User: The target is the Immunity protein 35 domain-containing protein from Nonomuraea turkmeniaca: MVEPPEDALYEMITELALPDNTFVIVEPDEDDPTWFASVARLDDGTYEVEYRDTLHRYHRLDTATDPSRIASDVTIWTAQASRAHAALSRDSLPDF

The starting minibinder is: HLRIRRSGMSPIPIELRNQVVIVQPYMEYDENGRPKKIFLRVKFSDGKTVAIRLKPEKGKIRIVEDDITEERRRELIEVVRRFLRENGIEMKV

Folding the sequences together gives this model.
Amino acid sequence: MVEPPEDALYEMITELALPDNTFVIVEPDEDDPTWFASVARLDDGTYEVEYRDTLHRYHRLDTATDPSRIASDVTIWTAQASRAHAALSRDSLPDF
Amino acid sequence: HLRIRRSGMSPIPIELRNQVVIVQPYMEYDENGRPKKIFLRVKFSDGKTVAIRLKPEKGKIRIVEDDITEERRRELIEVVRRFLRENGIEMKV
Repeated sequence: MVEPPEDALYEMITELALPDNTFVIVEPDEDDPTWFASVARLDDGTYEVEYRDTLHRYHRLDTATDPSRIASDVTIWTAQASRAHAALSRDSLPDF
Repeated sequence: HLRIRRSGMSPIPIELRNQVVIVQPYMEYDENGRPKKIFLRVKFSDGKTVAIRLKPEKGKIRIVEDDITEERRRELIEVVRRFLRENGIEMKV
């Protein structure tokens, strides 16, 4: 299982700028992802951080100001989401 | 494997009947430069966000939201139609 580098995410968050580089998304490298996290730079200079996992019916939308904290939080959440979904794939669901 | 994607497109205001929504697009292209996968982050005037995934060649639309009203669904489909038209993307909607 490969985690995205937190340092690379931090740099991409700090590079977010109006008008044409306003959000970044972290998702599984799959054709039809079922979860993602995203960071959007808002007009007032704050960030909107979104987490969504459709298989677990999870959705959270946070406002934040610190790119370092955002990069850490997103890295932790996406690592957890990646491990949970990999565990389901590895265990193979039983046919009933 | 995870991937990190960044938008290379400006947010797009789209005027609906009773509000303006802001769309933040991300597009992936096939080997011929045609849109293959599109992610739209749609922000409504009340601050709520909805994500939409499109596959133009397959004609597939997936609204990433658990509980939406029929009115909200119609609004999102209109957002998709206007986005596609503004960007010259052919897709049955």

Where do they meet?

Model: The binder's first strand pairs with the target backbone along F23, I25 and E27. Binder F39 rests on a hydrophobic patch of target F23, I25 and F36. Around it, basic binder residues meet target carboxylates, while an acidic binder loop faces target R52 and R57. All structures and effects on binding here are computed, not measured.

User: What does the binder substitution E65S do?

Model: Predicted affinity stays about the same. Serine gives up the salt bridge to target R52, which suggests that this pair contributes little. The starting design remains the incumbent, the best so far, on which each mutant is built.

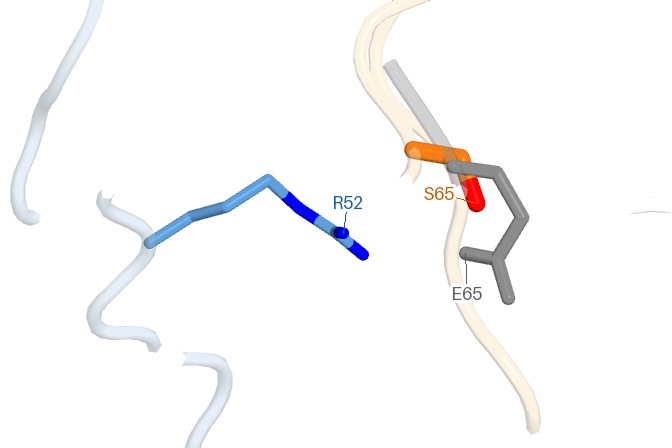
Binder E65S beside target R52, with the old side chain gray, the new one orange and target residues blue. Here and below, any dashes link polar atoms that lie close in one sampled model; the text counts only contacts that most of the models share.

User: And R6M+V64Y+D66N?

Model: Computed binding is essentially unchanged, so the incumbent stays. Binder M6 lies against target M12 and V24 but loses the salt bridge to E15. The tyrosine spreads over target T34, F36, R52 and T54, and the asparagine still touches R57. Gains and losses may cancel.

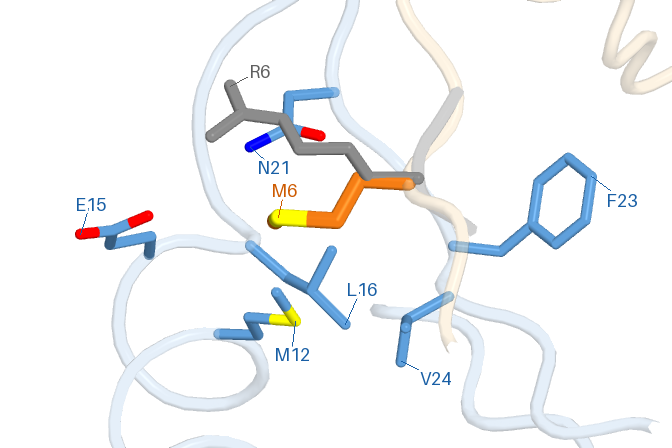
Binder R6M with target M12, E15 and V24.

User: What about G47V+R53K+R62V?

Model: Predicted affinity decreases, and the mutant is dropped. Lysine preserves the salt bridge to target E27, and binder position 47 remains peripheral. Binder V62 loses arginine's links to target D32 and the P33 backbone, a plausible cost, though it is not tested alone.

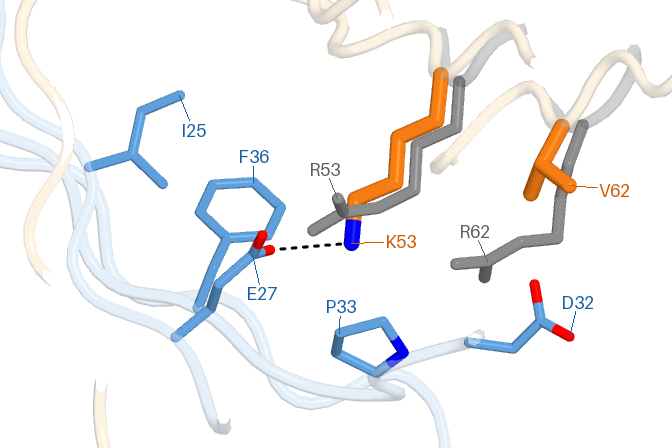
Binder R53K+R62V with target E27, D32 and P33.

User: How does G8K fare?

Model: Computed binding goes up, making this the incumbent. Like glycine, the lysine only grazes target D20, although binder K55 gains a hydrogen bond to the target D31 backbone. A positive charge may suit this acidic neighborhood, but the local contacts do not explain the gain.

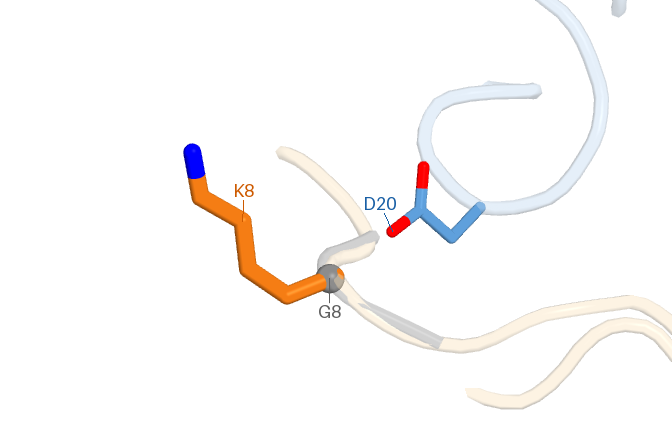
Binder G8K beside target D20.

User: What happens with L2F+R62Y+E65D?

Model: Predicted affinity decreases, so these are left behind. Phenylalanine reaches more target surface, including V26 and S82, but the backbone bond to V2 disappears. Binder position 65 hardly engages either way. Tyrosine loses the links to target D32 and P33, again suggesting that binder R62 is useful.

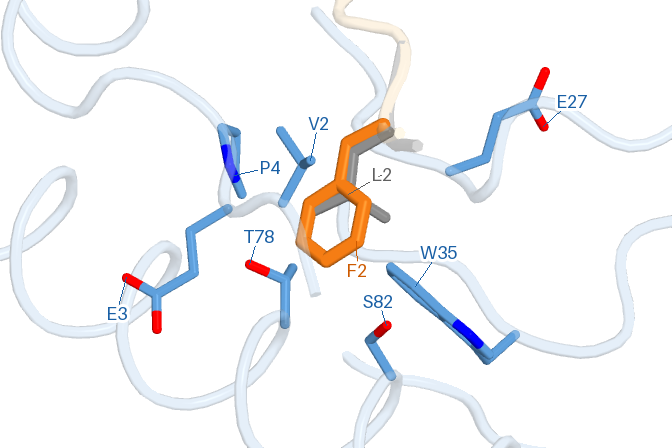
Binder L2F with target V2, P4, W35 and S82.

User: And E65V alone?

Model: Computed binding goes down sharply, and glutamate stays. In this incumbent it only brushes target R52, so losing that contact explains little. Since serine was tolerated earlier, branched valine may suit the loop poorly. Backbone hydrogen bonds to target V2 and P19 also vanish elsewhere.

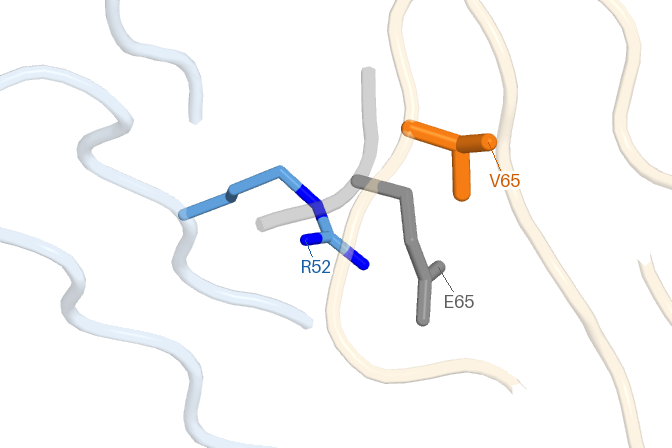
Binder E65V beside target R52.

User: What does K43R do?

Model: Predicted affinity holds steady, and the substitution is not kept. Arginine retains the charge but loses the salt bridge to target E48, merely skimming it and L42. That particular bridge appears dispensable.

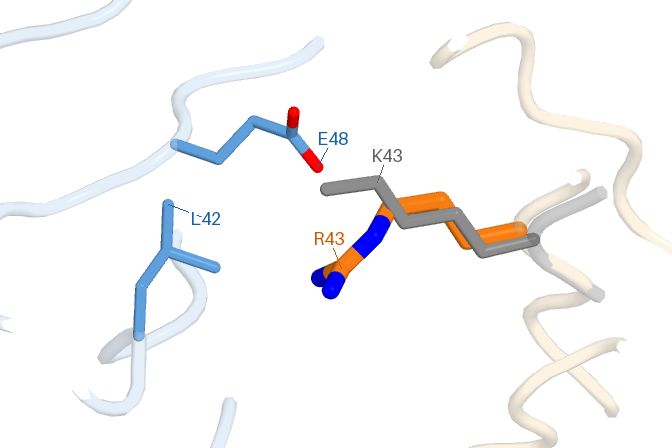
Binder K43R with target L42 and E48.

User: How about S10A+K55L+D66P?

Model: Computed binding goes down, leaving the incumbent in place. Alanine trades a hydrogen bond to the target P19 backbone for packing, leucine loses the polar bonds to target D31, and proline withdraws from target R57. Any of these could contribute.

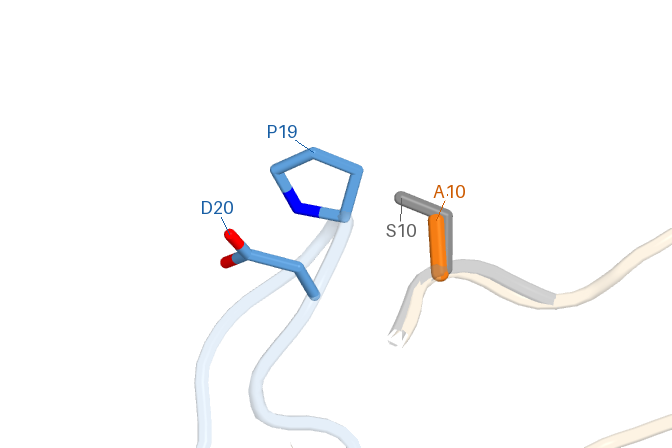
Binder S10A with target P19 and D20.

User: What about F39Y?

Model: Predicted affinity decreases greatly, so phenylalanine is retained. Tyrosine still covers target F23 and I25 but loses F36, and binder D67 loses its salt bridge to target R57. The added hydroxyl probably fits badly in this hydrophobic patch, where it would shed water without gaining a partner.

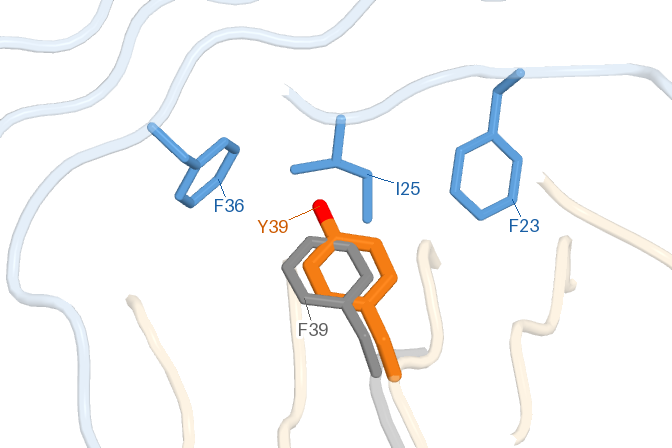
Binder F39Y with target F23, I25 and F36.

User: And H1Q?

Model: There is no real change in computed binding, and the incumbent stands. Both residues hydrogen-bond to target D29 from backbone to backbone, which needs no particular side chain.

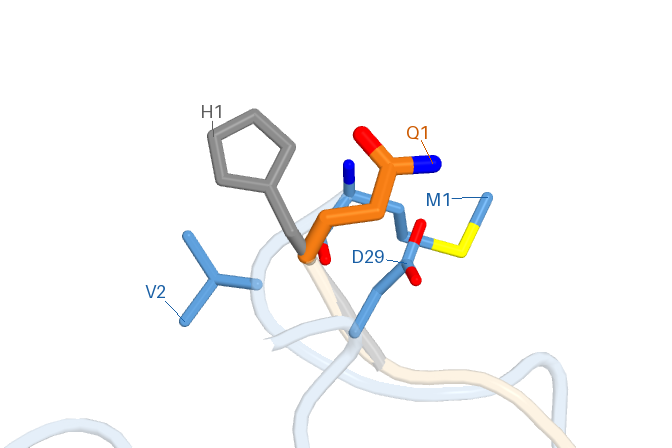
Binder H1Q with target M1, V2 and D29.

User: How does D66F fare?

Model: Predicted affinity decreases, and aspartate stays. It lies against target R57, whereas phenylalanine leaves that residue and scarcely reaches R52. A small polar side chain seems a better match for these arginines than a bulky ring.

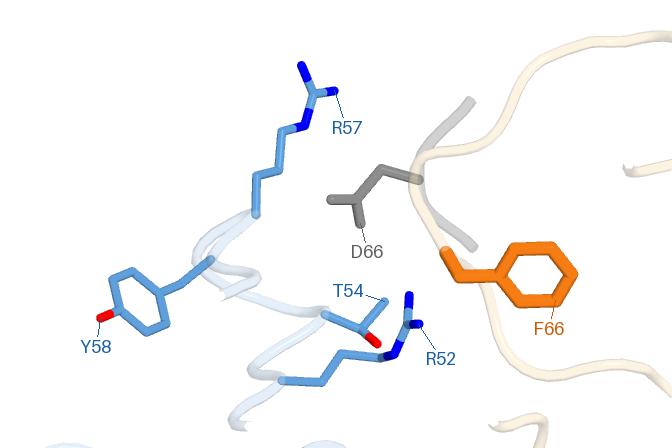
Binder D66F with target R52 and R57.

User: What does Q24E do?

Model: Predicted affinity increases, and Q24E joins G8K in the incumbent. Glutamate keeps the hydrogen bond to target T22 and the contact with F23, while packing more closely against T22. Elsewhere, binder Y26 meets target F23 and binder K37 pairs with target E27, though some other contacts fade. The benefit may come from this wider adjustment.

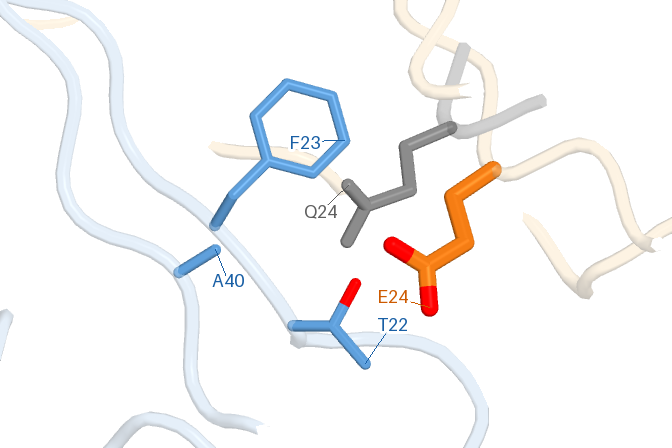
Binder Q24E with target T22, F23 and A40.

User: And R6L+E24D+Y26W?

Model: Computed binding goes down steeply, and none is kept. Leucine loses the salt bridge to target E15 and the packing against M12 and V24. Aspartate still hydrogen-bonds to target T22, and tryptophan still meets F23. The earlier methionine at binder position 6 kept that packing without the bridge, so lost packing is a reasonable suspect, but the other substitutions could share the blame.

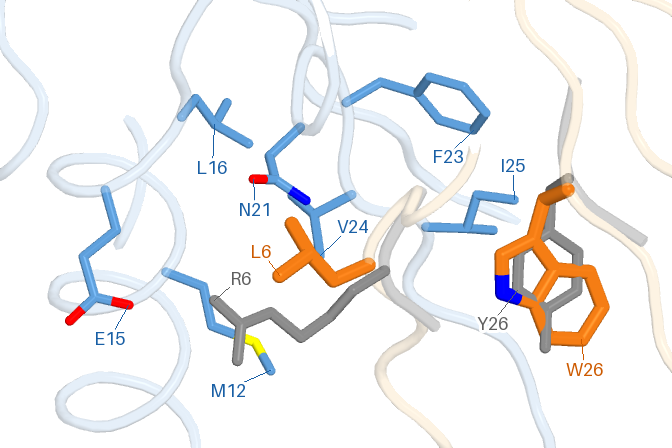
Binder R6L+Y26W with target M12, E15, F23 and V24.

User: What happens with K8D+F39V+K55R?

Model: Predicted affinity decreases sharply, and the incumbent stays. The binder cannot be placed reliably, so its new contacts are unknown. Valine may underfill the patch at target F23, I25 and F36, and aspartate may repel target D20, but both ideas are conjecture.

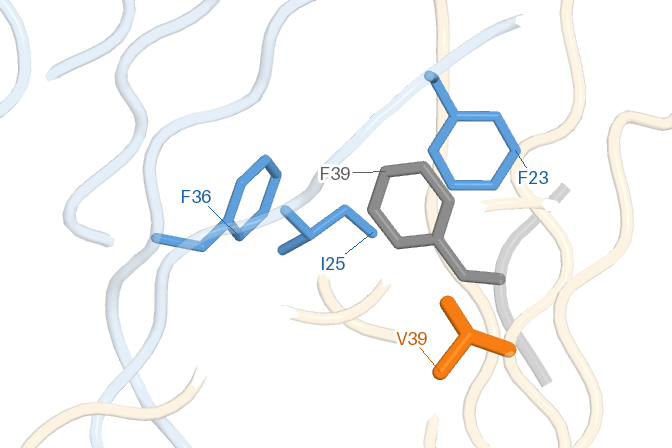
Binder F39V with target F23, I25 and F36.

User: What about R5L+S10P+A51S?

Model: Computed binding goes up, and all three enter the incumbent. Leucine preserves the strand pairing and exchanges a salt bridge to target E27 for packing against hydrophobic I25, while binder R3 takes up the bridge. Serine adds a hydrogen bond to target E50. Proline makes little contact but may stiffen its loop. Their contributions cannot be separated.

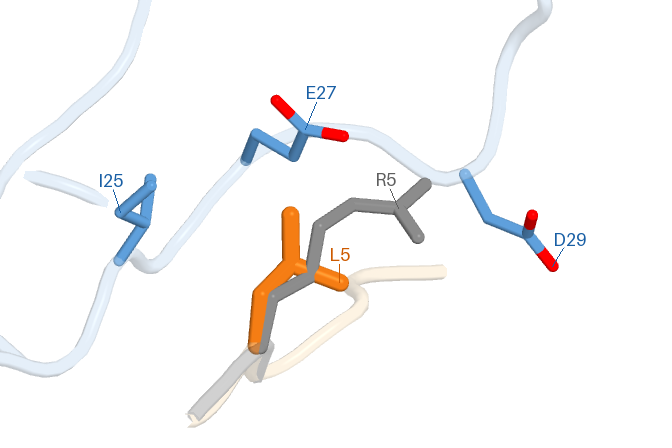
Binder R5L with target I25, E27 and D29.

User: How does K55R+I61M+E70P fare?

Model: Predicted affinity barely moves, so the mutant is set aside. Arginine maintains the salt bridge that binder K55 now makes to target D32. Binder positions 61 and 70 have no lasting contact with the target before or after.

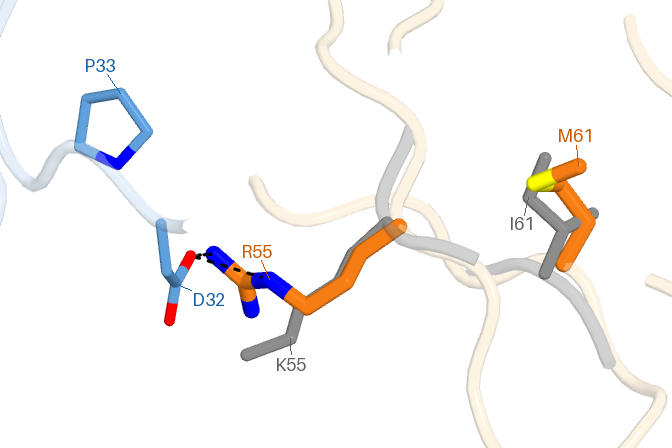
Binder K55R+I61M with target D32 and P33.

User: And H1S?

Model: Computed binding stays level, and histidine remains. As with glutamine, the backbone bond to target D29 survives. Binder L2 regains a backbone bond to target V2, with no evident benefit.

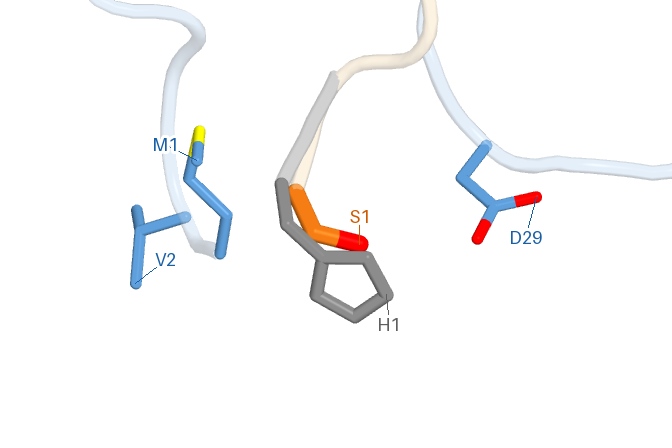
Binder H1S with target M1, V2 and D29.

User: What does L2R+P11A+R41K do?

Model: Predicted affinity is about the same, and the incumbent holds. Arginine adds bonds to target E3 and T78, and alanine forms a backbone bond with target P19. Lysine shifts the salt bridge from target E48 to E50, while binder K43 loses its bridge to target D43. Extra contacts need not bring a net gain.

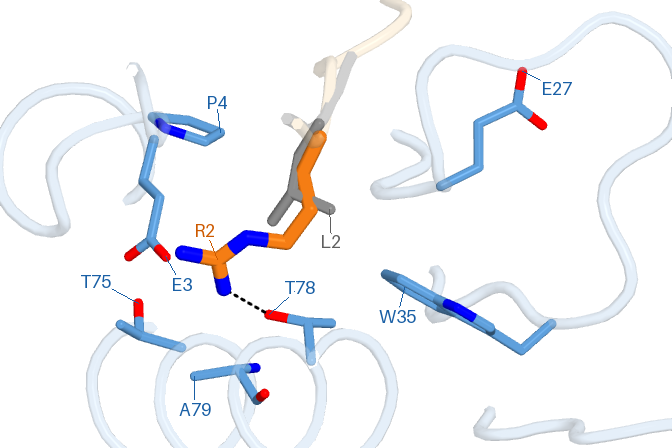
Binder L2R with target E3, W35, T78 and A79.

User: Which design is best overall?

Model: The one carrying R5L+G8K+S10P+Q24E+A51S, with a confidently modelled interface and predicted binding far better than at the start: HLRILRSKMPPIPIELRNQVVIVEPYMEYDENGRPKKIFLRVKFSDGKTVSIRLKPEKGKIRIVEDDITEERRRELIEVVRRFLRENGIEMKV

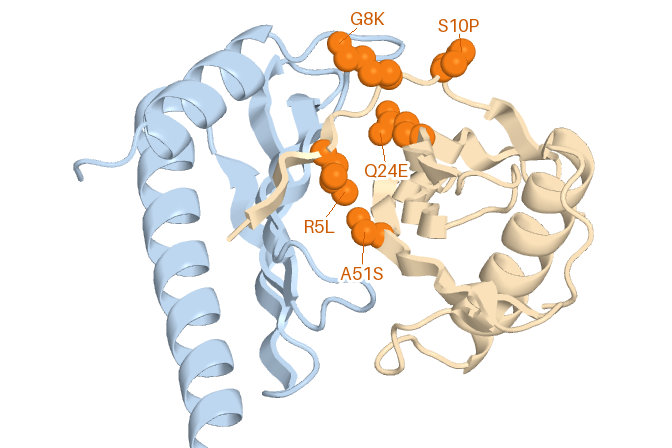
The whole final complex, with the target pale blue, the binder pale orange and side chains that differ from the start as orange spheres.

User: What does this target want from a binder?

Model: The predictions favor a strand whose positions 3, 5 and 7 pair with the backbone of target E27, I25 and F23, together with phenylalanine at binder position 39 covering target F23, I25 and F36. Binder K8 near target D20 and binder E24 against target T22 each help as single substitutions, while binder L5, P10 and S51 are supported only as a group.

More tentatively, they favor a long side chain at binder position 6 reaching target M12 and V24, and a small polar one at 66 facing target R57. Binder R62 may be worth keeping, although it has no steady target contact in the final complex. Binder position 1 is tolerant, and 43 accepts either lysine or arginine.

The clearest things to avoid in the binder are tyrosine at 39, valine at 65 and phenylalanine at 66, each of which lowers predicted affinity by itself.